The target was an RNA-binding protein from a Planctomycetota bacterium.

Target sequence: MAGSNEISRRDGLTLAQAVKAAGLAETGGQGKFIIREGQIRVNGVPETKPGAQLKVGDRIAMDGEPEWIVTE

Starting nanobody, numbered sequentially along the chain: QVQLVESGGGLVQAGGSLRLSCTASGRTVSDLDMAWFRQAPGKEREFLATVTGRDGKPYYMDSVKGRFTISRDKGKNTVYLQMDSLKPEDTAVYYCTAAESEDSDYDYWGQGTQVTVSS

Modelled complex:
């Protein structure tokens, strides 16, 4: 089975950190902007707070990009 | 703790220009992600633009891109919003905001300054 797009939560993970880790943004500033712009969905719902804490099982999506899932 | 004070609002005719200022205290503006929001009567707050503390790079929403410019003056600990080609729909209370880091929300807000654009 092909590997999935996963980001480990470990000690805590904000949406801004996840967007950068997923390669959806090149820099932290760009990532914060695309979140504020409304391009990022968490569990299908637009999330505009860069500091939103993610939980194991959360799904992060942006149009035109593969979906990512938060893991342990 | 961070305090933000906006100034420079006022009445301007359509097509005109205005520069808003935001002076920060408690923290250096180059250590914060700074942003401008606005709220027109009966509407939700609208995010307009941000400049990051880390690299000083600005980002603009499409509604203001090419018309508004964010800049900083570290010596005065101040962030500016230069607004050109103003339209009546730009009428709103404008808020200076700050986030402590690239990982945090814009939790610090000024009291706002009124901008009114007449036709």
């Amino acid at each position: 089975m092909a590997g999935s797009n996963e980001i480990s939560r470990r000690d805590g993970l904000t949406l801004a950190q996840a967007v950068k880790a997923a390669g959806l943004a090149e820099t932290g500033g760009q990532g914060k902007f695309i979140i504020r712009e409304g391009q990022i969905r968490v569990n299908g719902v637009p999330e505009t707070k860069p500091g939103a804490q993610l939980k194991v099982g959360d799904r992060i999506a942006m149009d035109g990009e593969p979906e990512w899932i938060v893991t342990e | 703790q961070v305090q933000l004070v906006e100034s420079g609002g006022g009445l301007v005719q359509a097509g005109g220009s205005l520069r808003l200022s935001c002076t920060a205290s408690g923290r250096t503006v180059s250590d914060l992600d700074m942003a401008w929001f606005r709220q027109a009567p009966g509407k939700e707050r609208e995010f307009l633009a941000t400049v990051t503390g880390r690299d000083g790079k600005p980002y603009y929403m499409d509604s203001v891109k090419g018309r508004f410019t964010i800049s900083r003056d570290k010596g005065k600990n101040t962030v500016y919003l230069q607004m050109d080609s103003l339209k009546p729909e730009d009428t709103a209370v404008y808020y200076c905001t700050a986030a402590e880091s690239e990982d945090s929300d814009y939790d610090y807000w000024g009291q706002g300054t009124q901008v009114t654009v007449s036709s």

No measurements enter this account; every structure and outcome is a prediction.

In design 1, the binder replacement Y59P appeared to impair predicted binding severely. In CDR2, Y59 had rested against the target's helical residues G29, Q30 and F33 and hydrogen-bonded to the Q30 backbone. The variant could not be placed reliably on the target. Proline lacks the aromatic ring and constrains the backbone, either of which could be responsible. The starting nanobody remained the incumbent, the best design so far.

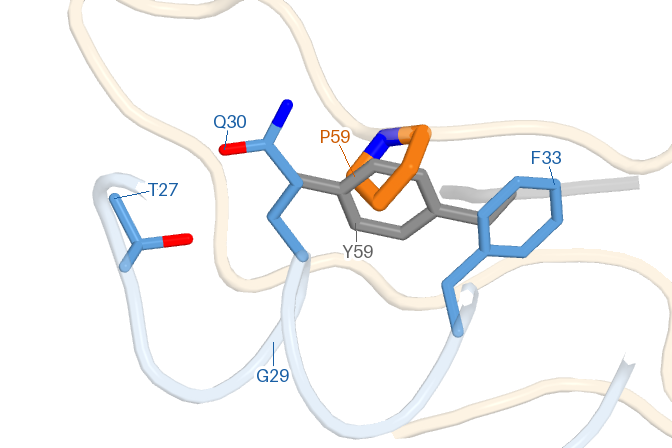
Y59P near target T27, G29, Q30 and F33, with the old side chain gray, the new one orange and target residues blue. These views use one predicted model apiece and draw its polar contacts as dashes; the text goes by what most predictions agree on, which may be fewer bonds.

In terms of predicted binding, design 2, T50Y+A99V, was a large step backward from the incumbent. T50 in CDR2 had only grazed target F33, and A99 in CDR3 had grazed target K32. Both replacements added bulk, perhaps more than these spaces could hold, but no dependable complex emerged to show it. Neither was kept.

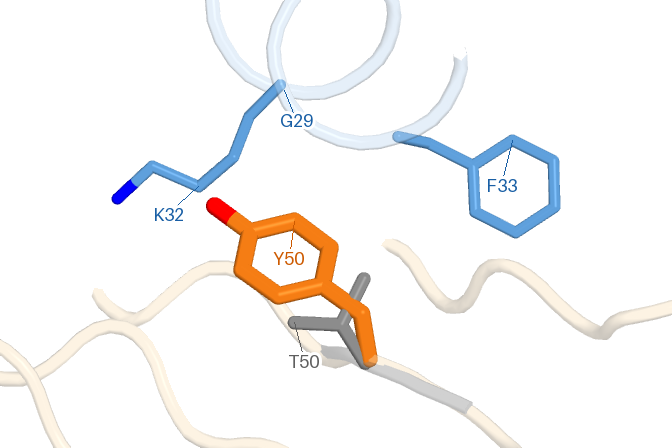
T50Y, laid onto the incumbent's pose, near target G29, K32 and F33.

Predicted binding, given A99S+D103F in design 3, rose. The new hydroxyl of S99 hydrogen-bonded to target K32. Also in CDR3, F103 gave up the aspartate's hydrogen bond to target Q17, but spread its ring across A16, Q17 and K20 and bonded through its backbone to T14. Elsewhere, binder T50 settled against F33, and binder R54 no longer sat near the like-charged K20. Either replacement could have supplied the gain, and the pair became the incumbent.

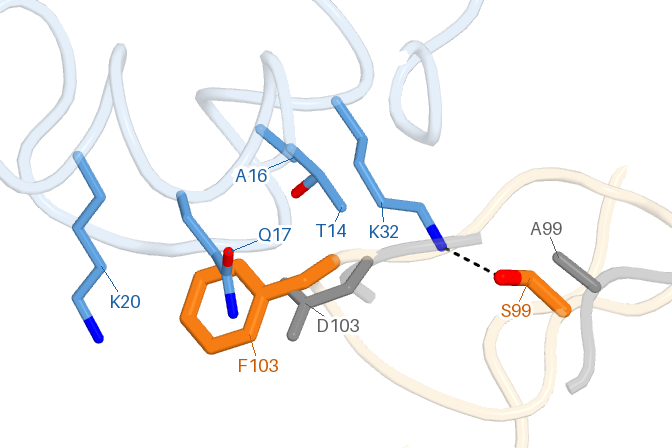
A99S+D103F with target T14, A16, Q17, K20 and K32.

Design 4, S101Q+E102D in CDR3, was worth a look because it weakened predicted binding. E102 had formed a salt bridge with target K20, lain against G28 and hydrogen-bonded to its backbone. The shorter D102 lost these, probably for lack of reach, though it took over the backbone bond to K32 from position 101. Q101 made no lasting contact. Binder F103 gained G28 but lost its bond to T14, and binder Y106 left R36. The pair was dropped.

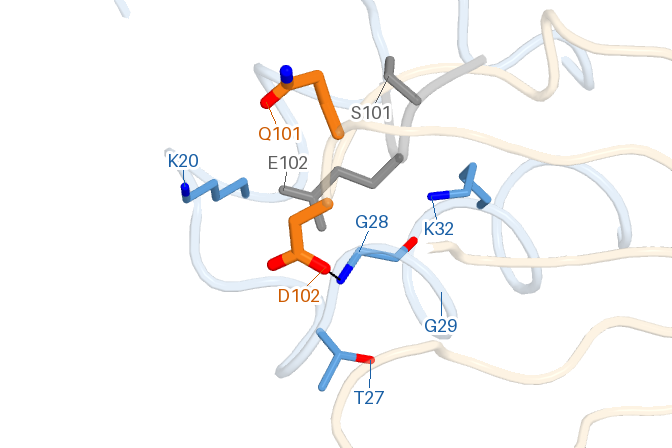
S101Q+E102D with target K20, T27, G28, G29 and K32.

Relative to the incumbent, S101T made design 5 a roughly equivalent binder in the prediction. Threonine kept the bond to target K32, which came from the binder's backbone, and the extra methyl group added no contact. S101 was retained.

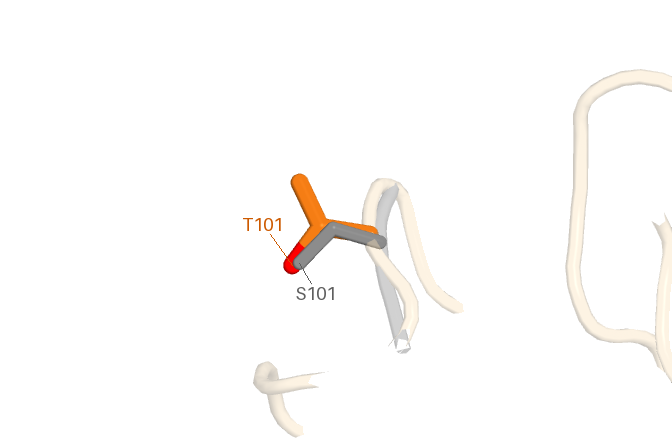
S101T, with no target residue close enough to be drawn.

In design 6, T50I+E102D appeared to impair modelled binding greatly. I50 touched target K32 as well as F33, but D102 held no stable contact, and binder F103 again lost its bond to T14. Both designs carrying E102D had thus lost the K20 salt bridge and fared worse, suggesting that glutamate's length mattered, although the replacement was never tried alone. The incumbent stood.

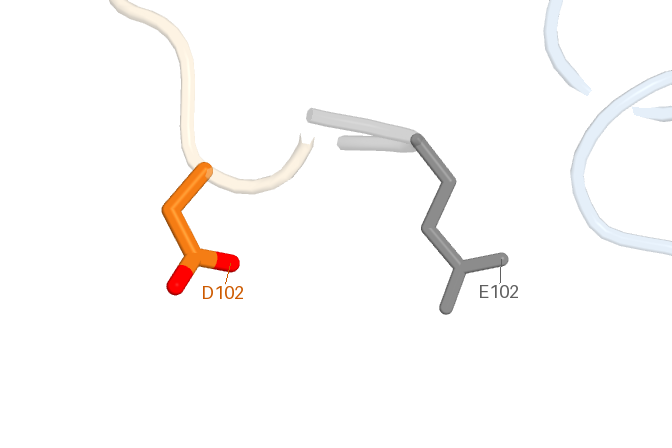
E102D, with the old binder laid onto the new pose and no target residue close enough to be drawn.

In terms of computed binding, design 7, E102L+S104F, was a major step backward. Leucine could not reproduce the salt bridge from E102 to target K20. Phenylalanine put a large ring at a CDR3 position where a small serine had bonded through its backbone to K32. The binder found no convincing position on the target, so the two effects could not be separated, and both replacements were discarded.

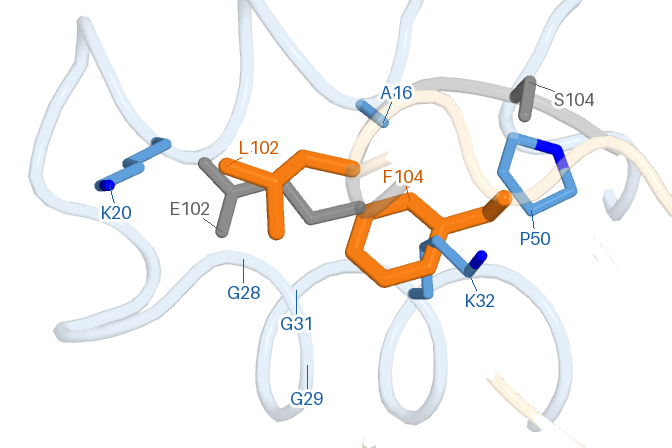
E102L+S104F, laid onto the incumbent's pose, near target A16, K20, G28, K32 and P50.

Predicted binding, given T52S+F103D in design 8, stayed about level. In CDR2, S52 only brushed target G29, where threonine had fitted snugly. The restored D103 traded the ring's broader contact and the T14 bond for its earlier hydrogen bond to Q17. Binder D33 also lost its close fit against K32. The level result hinted that S99 mattered more than F103 in design 3, unless T52S had compensated. The incumbent was unchanged.

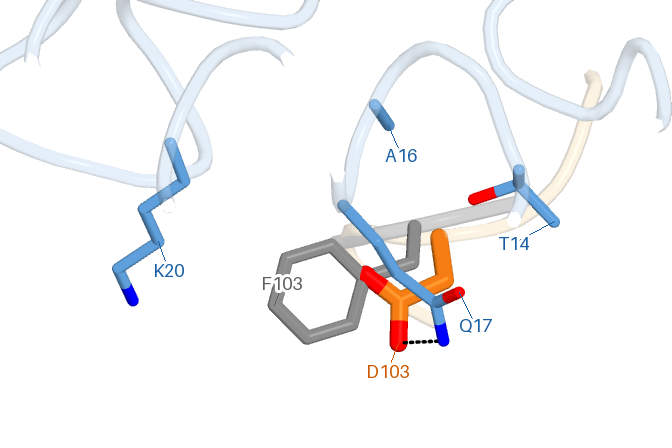
F103D with target T14, A16, Q17 and K20.

Design 9, R54A+S104T, was worth a look because it left expected binding about where it was. Neither arginine nor alanine at CDR2 position 54 engaged the target consistently, and T104 preserved the backbone bond to K32. Binder D33 again loosened against K32, at no evident net cost. Neither replacement was carried forward.

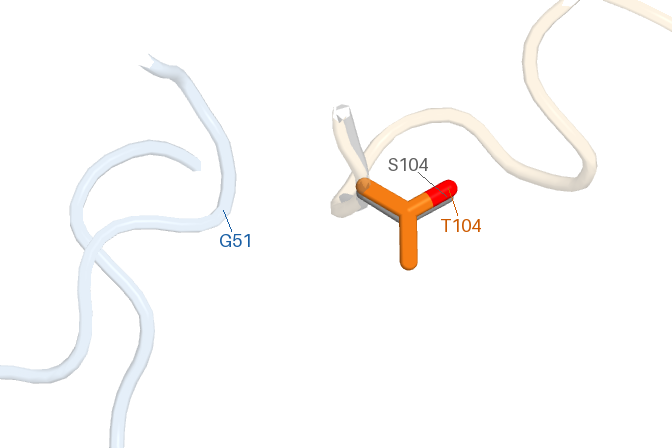
S104T near target G51.

Relative to the incumbent, S99Y+Y106H made design 10 a far poorer predicted binder. Tyrosine was much bulkier than the S99 that had hydrogen-bonded to target K32. Histidine offered a smaller, more polar ring than CDR3's Y106, which had lain against K32 and R36. Crowding or lost surface were plausible causes, but no reliable complex was obtained, and the pair was set aside.

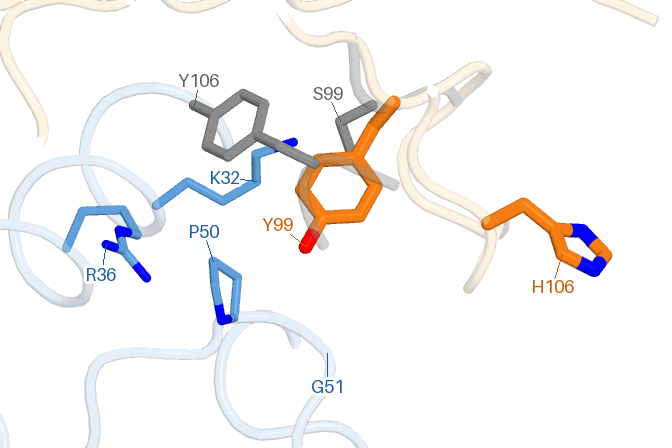
S99Y+Y106H, laid onto the incumbent's pose, near target K32, R36, P50 and G51.

In design 11, Y59W+S101G appeared to impair predicted binding sharply. Tryptophan may have fitted poorly where Y59 met target Q30 and F33. Glycine may have made CDR3 too flexible around the backbone bond to K32. Both explanations were tentative because the binder's placement was uncertain, and the incumbent stayed.

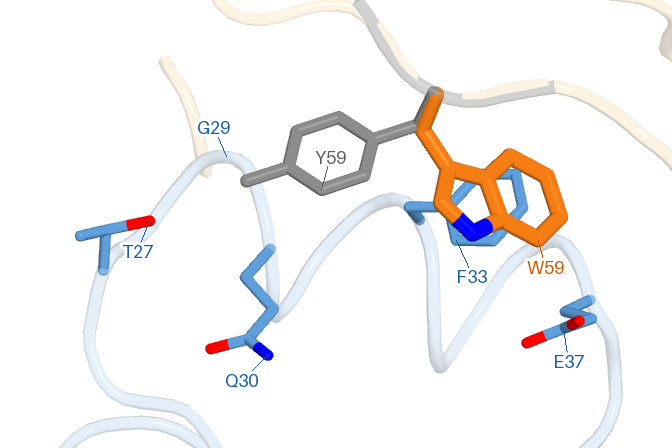
Y59W, laid onto the incumbent's pose, near target G29, Q30, F33 and E37.

In terms of modelled binding, design 12, Y59F+S99N, fell far behind the incumbent. F59 kept the ring that had met target Q30 and F33 and lacked only the hydroxyl, while N99 put a larger amide in place of the serine bonded to K32. Modest as they were, the replacements left no trustworthy complex, and the earlier contacts did not reveal which was responsible. Neither was adopted.

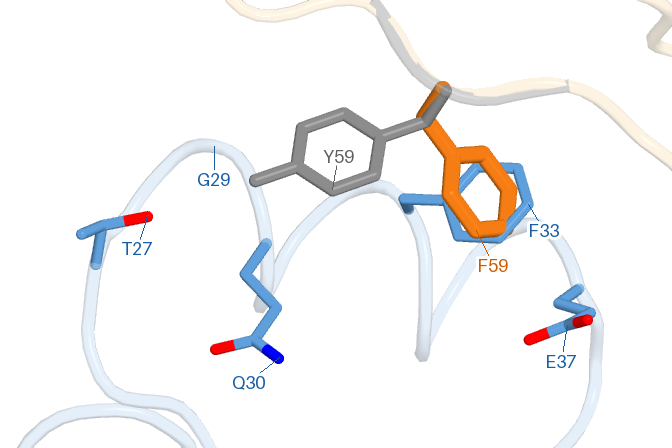
Y59F, laid onto the incumbent's pose, near target G29, Q30, F33 and E37.

Computed binding, given T52E+S101D in design 13, rose. E52 kept threonine's contact with target G29 and added hydrogen bonds to T27 and the Q30 backbone. These residues lie where a loop enters a helix, and exposed backbone amides at such sites often suit a carboxylate. D101 kept the backbone bond to K32, and its charge may have complemented that lysine. The new contacts pointed to E52, though neither replacement was isolated. This design became the incumbent.

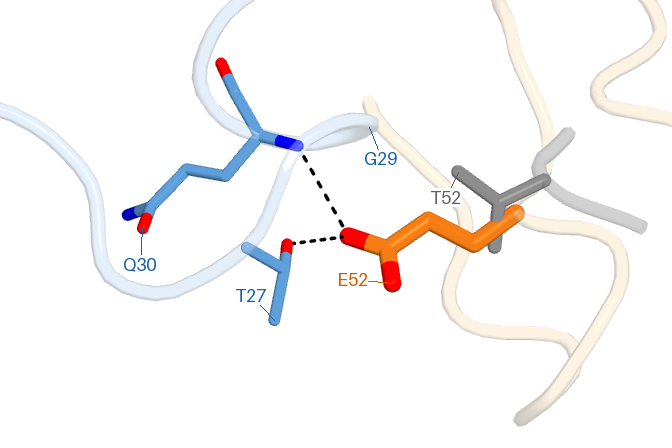
T52E with target T27, G29 and Q30.

Design 14, S99N+D105W, was worth a look because it greatly reduced predicted binding. In CDR3, D105 had hydrogen-bonded to the backbone of G51 in a target loop, and tryptophan replaced its small carboxylate with a bulky ring. Asparagine again replaced the serine bonded to K32. No credible binding arrangement emerged, as with every larger residue tried at position 99, though always alongside another replacement. The pair was dropped.

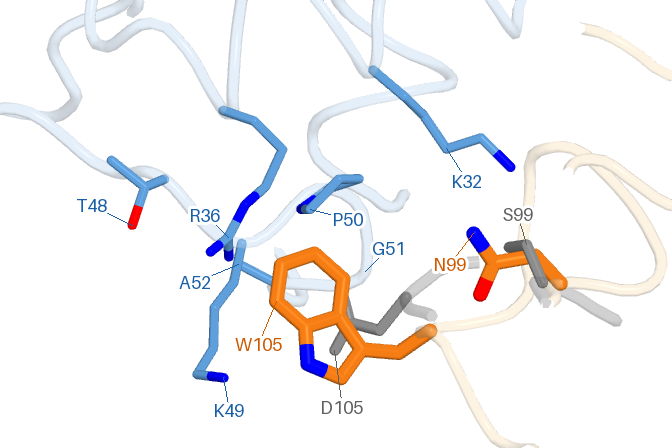
S99N+D105W, laid onto the incumbent's pose, near target K32, R36, K49, P50 and G51.

Relative to the incumbent, S104F+Y106E made design 15 a much poorer binder in the prediction. E106 removed the ring that had leaned on target R36, and its opposite charge evidently did not rescue the design. F104 again added bulk beside the backbone bond to K32. With the binder's position unresolved, the cause remained open, and neither replacement was kept.

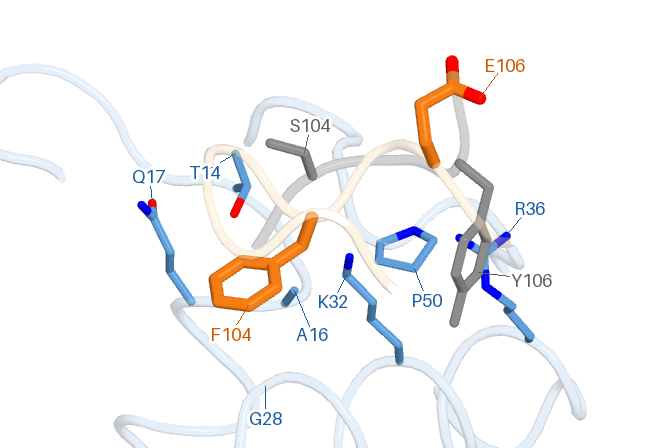
S104F+Y106E with target A16, G28, K32, R36 and P50.

In design 16, D33E+S104A appeared to impair predicted binding. In CDR1, E33 still touched target K32 but lost the salt bridge that D33 had made, whereas A104 retained the backbone bond to the same lysine. The longer acid had probably put its charge out of position, although a cost from losing the serine hydroxyl could not be excluded. The incumbent held.

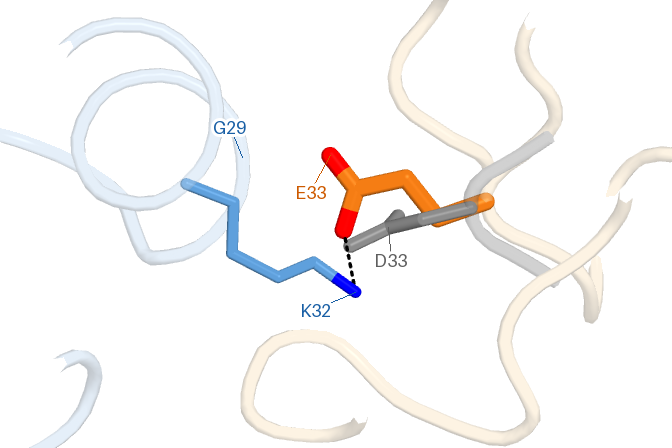
D33E with target G29 and K32.

In terms of predicted binding, design 17, D55N, was an improvement over the incumbent. Neither residue at this CDR2 position made sustained contact with the target, but binder E52 gained a hydrogen bond to the G29 backbone. Removing a nearby negative charge may have let the glutamate settle more favorably, an indirect effect that the contacts could not confirm. The replacement was kept.

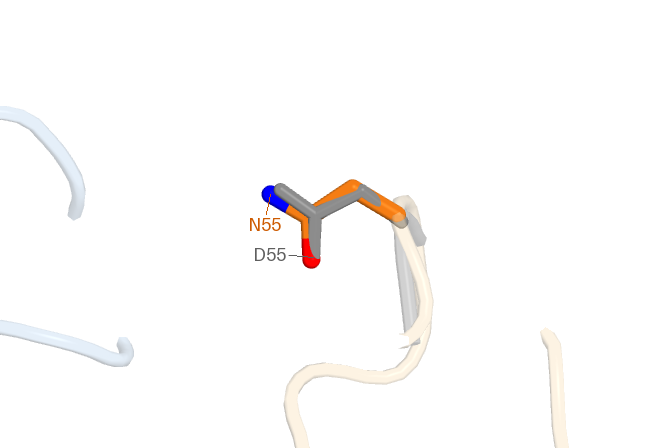
D55N, with no target residue close enough to be drawn.

Design 17 was the best overall. It carried T52E+D55N+A99S+S101D+D103F and was predicted to bind far better than the starting nanobody, with a confidently modelled interface.

Final sequence: QVQLVESGGGLVQAGGSLRLSCTASGRTVSDLDMAWFRQAPGKEREFLATVEGRNGKPYYMDSVKGRFTISRDKGKNTVYLQMDSLKPEDTAVYYCTASEDEFSDYDYWGQGTQVTVSS

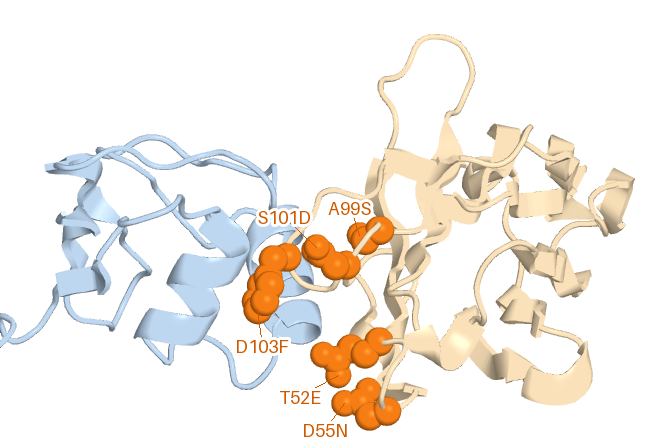
The final complex, with the target pale blue, the binder pale orange and side chains that differ from the start shown as orange spheres.

Taken together, the predictions favored a binder built around target K32, with D33 supplying a salt bridge, a small S99 a hydrogen bond, Y106 an aromatic surface and the CDR3 backbone further bonds. Acids of suitable length served the surrounding sites: glutamate at 52 for T27, G29 and Q30, glutamate at 102 for K20 and G28, and aspartate at 105 for K49 and G51. The target patch of F33, R36 and E37 was covered by binder Y59, T50 and the framework's F37, F47 and M61, the last three never varied.

Position 55 favored neutral asparagine over aspartate. Position 103 accommodated phenylalanine or aspartate, 101 accepted serine, threonine or aspartate, and 104 tolerated serine or threonine. The predictions argued against added bulk at 50, 99 and 105, a large ring at 104, replacing either Y59 or Y106, and changing the length of the acids at 33 and 102. Most of these cautions came from paired replacements, so they applied more firmly to the combinations than to any single residue.